Mutations in a nanobody designed against a helix-turn-helix transcriptional regulator

The target is a helix-turn-helix transcriptional regulator from an Acidobacteriota bacterium.

Target sequence: MDVTRIRQAVRSRLATLGVSQHALARALGVSQATLSLWLNGHREPPAGFEAAAMAELDVIEAAERAATEARTEALARGRADRTGEWRPGVRRKRHGREPARR

Starting nanobody (VHH), numbered sequentially along the chain: EVQLVESGGGLVQTGDSLRLSCAASGSALGSRVMAWFRQAPGKQRELVARVNSFDTPEYADFAKVRFTISRDTAKQTVYLQMSSLRPEDTAVYYCAVRLALPDYWGQGTQVTVSS

Predicted starting complex, target first:
């Protein structure tokens, strides 16, 4: 498989999804510096890199979709459940957590 | 959904060896990051070892010499081979898999090392 094509495919998908190299590196269990060297062409990636990267990007994409749906549903439920009780708009997550993040 | 089941714990003597297994069921794990953590009574959970998507292992300092992590992807199983066990290795050992977020954890397996 052409290493240049693989690098371009992964970079393109990162851009399309708005996913940082840091997030992908964390998902693959490598340093961001190592991933950068692979993606910039300064070091050849290991065998299986494309498959592993695309699988993790699939997981990240699914998790972000689920989080967005949960947030949208919670906002809609808040409006429907409360008429006259209003909470200040808060852009960041409240105290509670979705399925854990770190 | 992923379920992780640890096994292989038990009561052993100082100097013994023990192999822990972590079998995954549900979703296929593929090349996901897998890790072993441990928690002794009254202490924080700490990393013991992990294996990344390319089967490269990483160890906590206390584990570098005595423990080996490995993975059998066909069986969706991760192992922790522990050698030269000491009483301070007494803990509940947990298997974890890193998905983007959140991580999934097993129920834990108890390892007790007596003098």
């Amino acid at each position: 498989m052409d290493v240049t094509r693989i690098r371009q495919a992964v970079r393109s998908r990162l851009a399309t999804l708005g996913v940082s190299q840091h997030a992908l590196a964390r998902a693959l269990g490598v340093s961001q510096a190592t991933l950068s060297l692979w993606l910039n062409g300064h070091r050849e990636p290991p065998a299986g890199f494309e498959a592993a990267a695309m699988a993790e990007l699939d997981v990240i994409e699914a998790a972000e979709r689920a989080a967005t749906e949960a947030r949208t549903e919670a906002l809609a439920r808040g409006r429907a459940d409360r008429t006259g009780e209003w909470r200040p708009g808060v852009r960041r997550k409240r105290h509670g957590r979705e399925p854990a993040r770190r | 959904e992923v379920q992780l089941v640890e096994s292989g714990g038990g009561l052993v003597q100082t100097g013994d060896s023990l192999r822990l297994s972590c079998a995954a069921s549900g979703s296929a794990l593929g090349s996901r990051v897998m890790a072993w953590f441990r928690q002794a009574p009254g202490k924080q959970r700490e990393l013991v070892a992990r294996v990344n998507s390319f089967d490269t292992p990483e160890y906590a300092d206390f584990a570098k010499v005595r423990f080996t992590i490995s993975r059998d992807t066909a069986k969706q199983t991760v192992y922790l081979q522990m050698s030269s066990l000491r009483p301070e290795d007494t803990a509940v050992y947990y298997c974890a898999v890193r998905l983007a977020l959140p991580d999934y954890w097993g129920q834990g397996t108890q390892v007790t090392v007596s003098s």

All structures and outcomes here are computed predictions, and none is a laboratory measurement.

In trial 1, S31Q, R98Y and L101E in the binder are together predicted to weaken binding. They lengthen a polar side chain in CDR1 and make CDR3 more negative. Neither the start nor the variant docks reliably, so contacts cannot explain the result, and the start is kept.

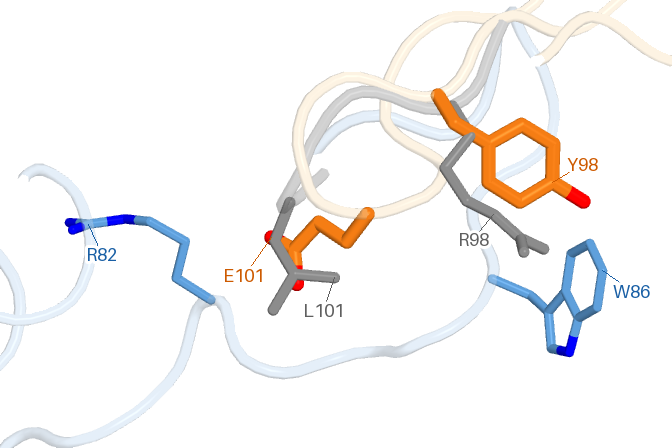
L101E and R98Y near target Arg82 and Trp86, with the old binder laid onto the new pose; old side chains are gray, new ones orange and target residues blue. Throughout, dashed lines are the polar contacts of just the one model drawn; some don't hold up in repeat predictions, and the text doesn't count them.

Trial 2 evaluates R98Y alone, and this binder is predicted to bind more weakly than the start. Trading the CDR3 arginine for an uncharged aromatic ring is thus unfavorable by itself, though the binding mode remains uncertain.

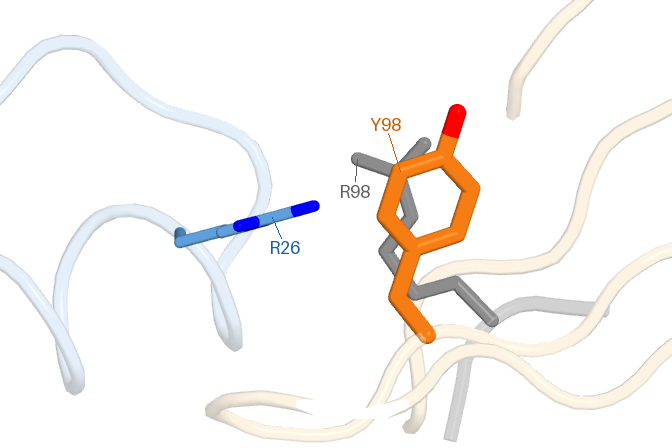
R98Y beside target Arg26.

In trial 3, the L99V variant is compared with the start, and its predicted binding is judged about equivalent. Shortening this hydrophobic CDR3 side chain yields no dependable pose, and Leu99 stays.

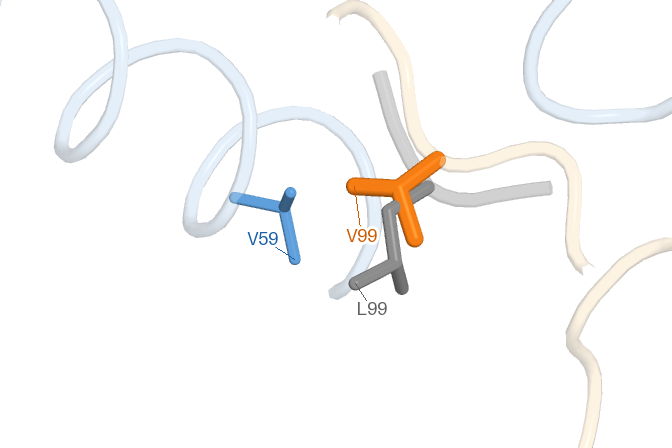
L99V beside target Val59.

Trial 4 concerns S53Y, L101D and P102F, and the result is predicted to be a looser binder than the start. Aromatic rings enter CDR2 and CDR3, and an acid replaces a leucine. The placement is still unresolved, and no single mutation can be blamed.

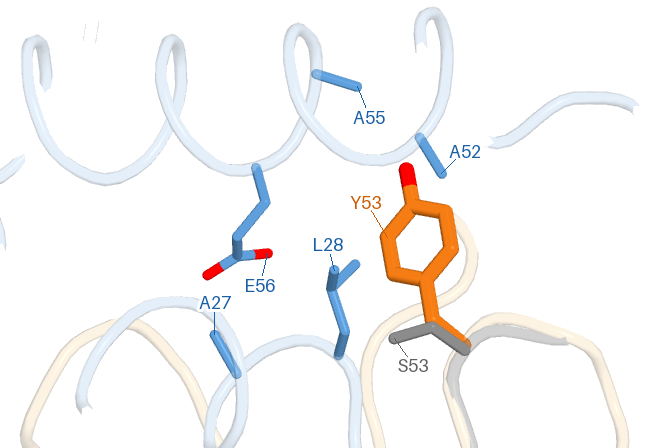
S53Y near target Ala27, Leu28, Ala52 and Glu56, with the old binder laid onto the new pose.

The trial 5 variant, with S53V, A100S and L101Y, is predicted to roughly preserve affinity. CDR2 gains a branched hydrophobic residue and CDR3 gains hydroxyl groups, but there is no trustworthy interface to interpret. None is carried forward.

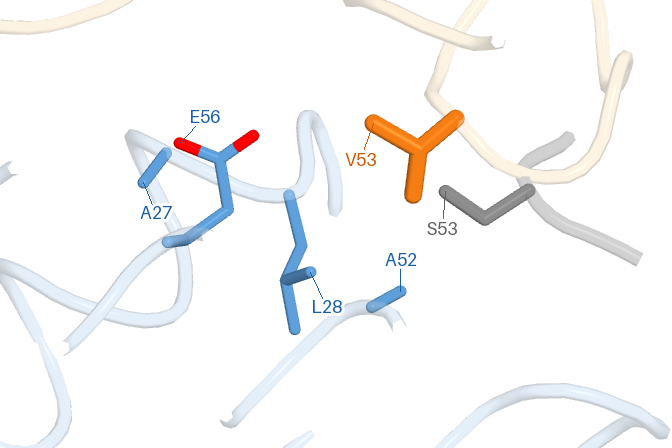
S53V near target Ala27, Leu28, Ala52 and Glu56.

For R32D, in trial 6, predicted binding is weakened relative to the start. The mutation reverses a charge in CDR1, which suggests that an acid is unwelcome there, although neither model is settled enough to identify a partner.

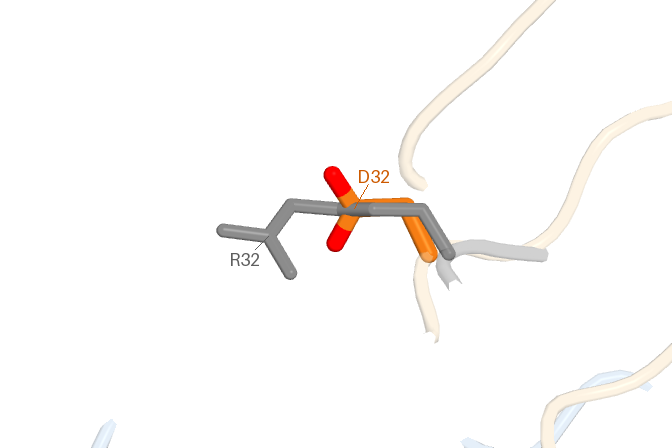
R32D, with the old binder laid onto the new pose and no target residue close enough to draw.

In trial 7, S53A, L101I and P102E in the binder are predicted to strengthen binding greatly. A credible pose now appears, in which Ala53 of CDR2 rests against target Leu28 and the two backbones share a hydrogen bond. In CDR3, Ile101 only grazes target Arg26, and Glu102 has no lasting contact. A small nonpolar side chain may help CDR2 lie close to the target helix, but no variant isolates S53A, so the gain belongs to the set. All three are carried forward in the best design so far.

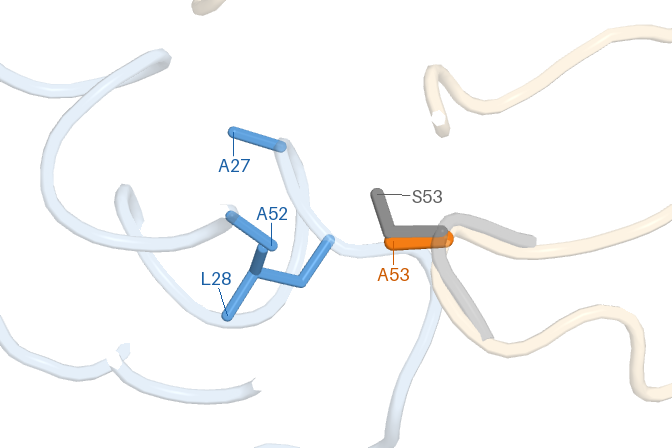
S53A beside target Ala27, Leu28 and Ala52.

Trial 8 evaluates R98G, and this binder is predicted to bind far more weakly than the best design so far. Binder Arg98 lies against target Arg26 and hydrogen-bonds to its backbone, despite their like charges. Gly98 merely brushes target Ala27 and Glu56, and the pose shifts. New contacts, from binder Ala100 to target Glu56 and from binder Ile101 to target Val59 and Ile60, apparently cannot make up for the missing side chain.

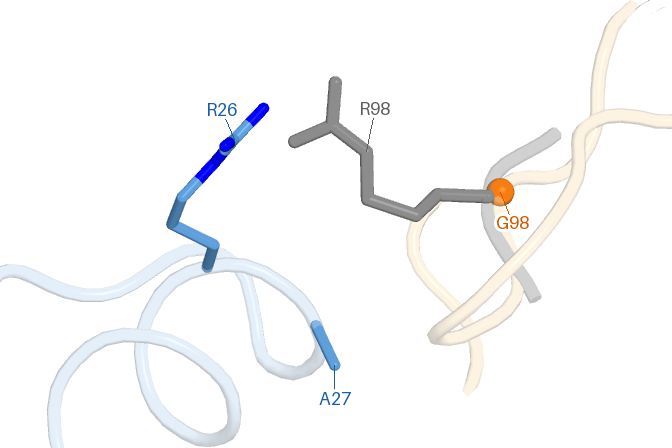
R98G beside target Arg26 and Ala27.

In trial 9, the variant with R32S, V33M and A53F is compared with the best design so far, and its predicted binding is judged far worse. Beforehand, binder Arg32 forms a salt bridge with target Glu56, while Val33 and Ala53 sit against target Leu28. Afterward, no reliable pose remains. Serine cannot supply the charge, and the larger residues may crowd Leu28, but these effects cannot be separated.

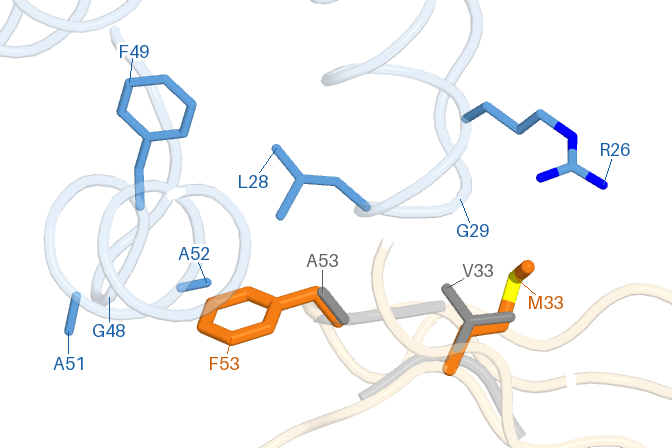
A53F and V33M near target Leu28, Gly29, Phe49 and Ala52, with the variant laid onto the earlier design's pose.

Trial 10 concerns F54V, which gives a looser predicted binder than the best design so far. Phe54 in CDR2 covers a hydrophobic patch formed by target Leu28, Val30, Trp38, Pro46, Phe49 and Ala52. Valine reaches only Pro46 and is probably too small to fill the site. An added contact between binder Arg32 and target Ala55 does not offset the loss.

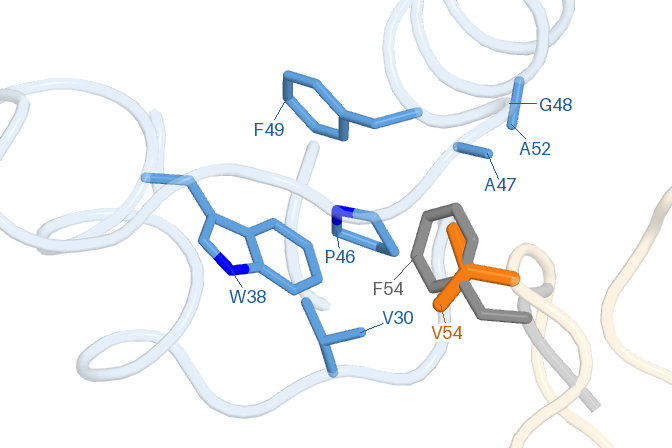
F54V among target Val30, Trp38, Pro46, Phe49 and Ala52.

The trial 11 variant, L99I, is predicted to enhance affinity. Leu99 in CDR3 only skims target Glu56 and Val59, whereas Ile99 packs against Val59. The two side chains are the same size, so the gain probably comes from shape, with branching nearer the backbone fitting this helix better. Valine, also branched there, made little difference in trial 3, but it is shorter and was tried in a design without a settled pose. L99I joins the best design so far.

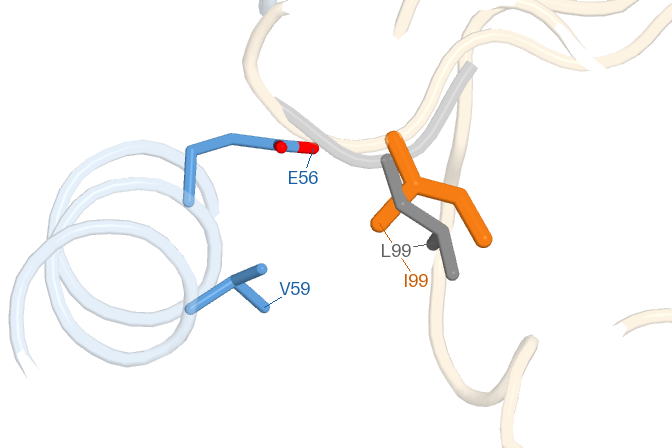
L99I beside target Glu56 and Val59.

In trial 12, V33I, N52Y and I99L in the binder are predicted to weaken binding greatly. Before the change, Val33 contacts target Leu28, Ile99 contacts target Val59, and Asn52 in CDR2 lies against target Gly29 and hydrogen-bonds to its backbone. The variant no longer docks convincingly. Extra bulk at positions 33 and 52 may prevent a close approach, and I99L undoes the previous gain, but the share of each is unknown.

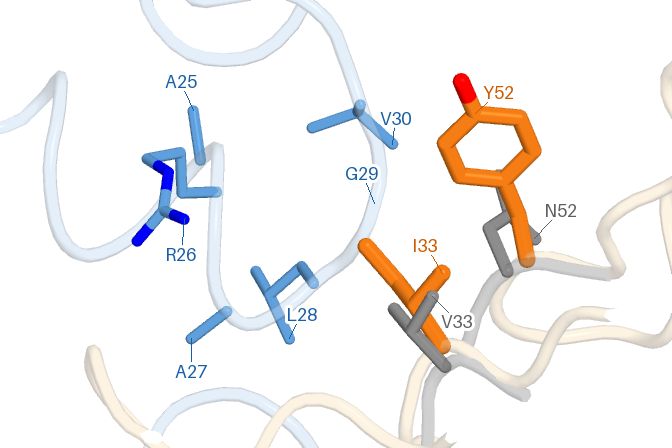
V33I and N52Y near target Ala27, Leu28, Gly29 and Val30, with the variant laid onto the earlier design's pose.

Trial 13 evaluates D103S, and this binder is expected to bind more weakly than the best design so far. Asp103 in CDR3 makes only glancing contact with target Arg26, and Ser103 makes none that persists. So small a difference hardly explains the result. The acid may ease repulsion between binder Arg98 and target Arg26 from a distance.

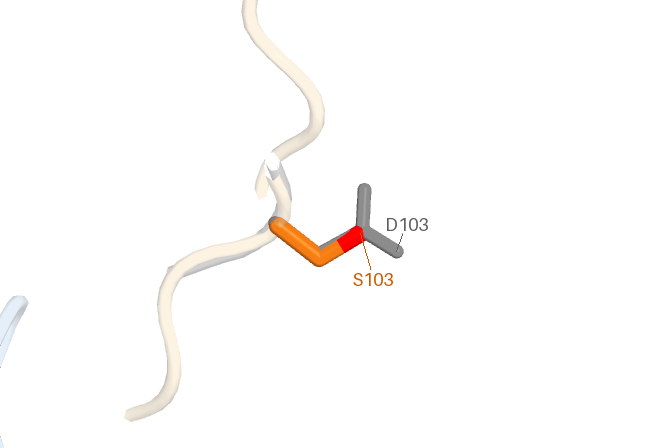
D103S, with the old binder laid onto the new pose and no target residue within drawing distance.

In trial 14, the R32L variant is compared with the best design so far, and its predicted binding is judged far worse. The salt bridge and packing with target Glu56 give way to a hydrogen bond from the Leu32 backbone. The pose shifts, bringing binder Ser31 against target Ala52 and into a hydrogen bond with Glu56, and binder Val33 against target Gly29. These seem poor substitutes for the charge pair, a reading consistent with R32D.

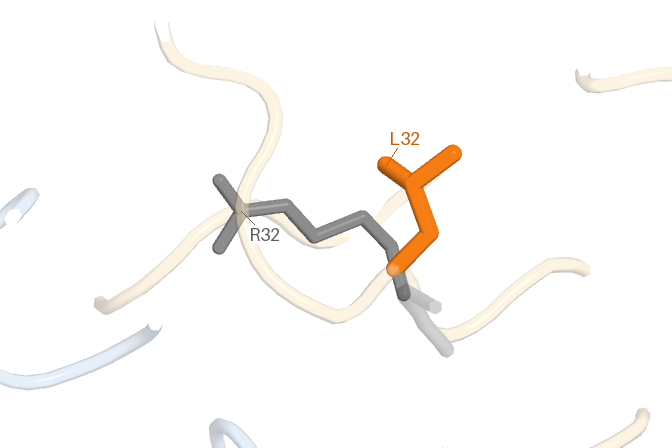
R32L, with the old binder laid onto the new pose and no target residue near enough to show.

Trial 15 returns to R98G, now alongside Ile99, and the result is predicted to be a far looser binder than the best design so far. Here Arg98 packs against target Arg26 and Ala27, while glycine scarcely reaches target Glu56 and the binder again changes position. Lost packing, perhaps with greater loop flexibility, seems to outweigh any relief of charge repulsion.

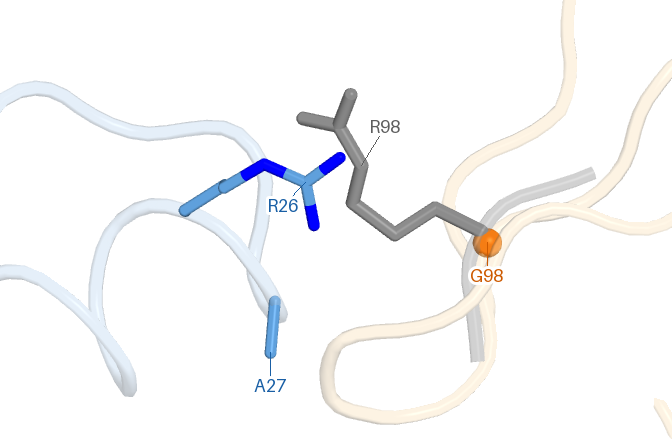
R98G next to target Arg26 and Ala27.

The trial 16 variant, with V33A, R98K and I101Y, is predicted to lower affinity sharply. Ala33 only brushes target Ala27, Leu28 and Gly29, where valine packed against Leu28. Lys98 keeps a positive charge near target Arg26 without arginine's packing. In the shifted pose, Tyr101 meets target Ala23 and Ile60, and binder Asn52 meets target Val30 but loses its hydrogen bond to Gly29. Binder Arg32 also stops packing against target Glu56. The rearrangement cannot be assigned to one mutation, and none is kept.

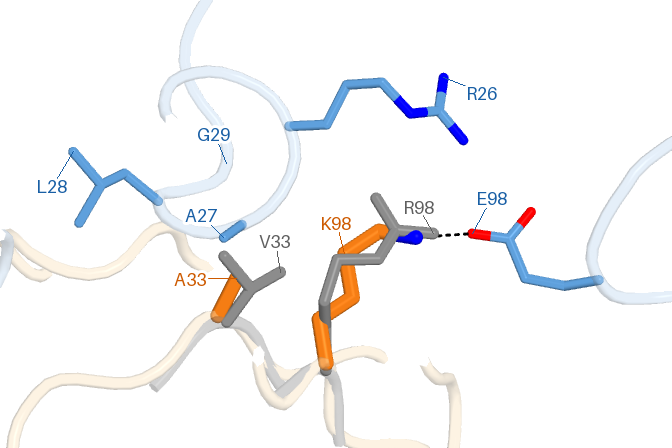
R98K and V33A near target Arg26, Ala27, Leu28 and Gly29, with the old binder laid onto the new pose.

The best design overall is that of trial 11, carrying S53A, L99I, L101I and P102E. It is predicted to bind far better than the start, and its interface is modelled with moderate confidence.

Final sequence: EVQLVESGGGLVQTGDSLRLSCAASGSALGSRVMAWFRQAPGKQRELVARVNAFDTPEYADFAKVRFTISRDTAKQTVYLQMSSLRPEDTAVYYCAVRIAIEDYWGQGTQVTVSS

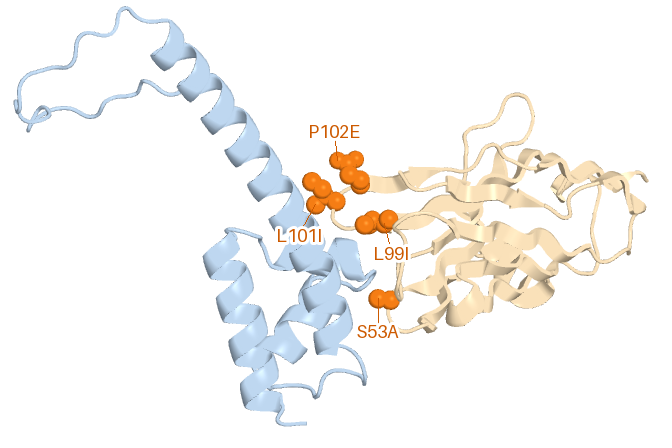
The whole final complex, with the target pale blue, the binder pale orange and the side chains that differ from the start as orange spheres.

The predictions favor a binder whose CDR2 lies close to target Leu28 and Gly29, with Asn52 and a small Ala53 hydrogen-bonding to the target backbone, and a large aromatic Phe54 covering the hydrophobic patch around target Trp38 and Phe49. In CDR1, they favor a positive Arg32 opposite target Glu56 and a compact hydrophobic Val33 against Leu28. In CDR3, they favor the long Arg98 against target Arg26 and Ala27, a branched Ile99 against target Val59, and an acidic Asp103 at the edge. Binder Ala100 adds a backbone hydrogen bond with Glu56 and packs against target Val59 and Ile60.

The changes to avoid, by the same predictions, are removing or reversing the charge at binder position 32, shrinking Phe54, replacing Arg98 and neutralizing Asp103. Bulky rings at 52 or 53 and a change of size at 33 also look unfavorable, although that evidence comes only from combined mutations.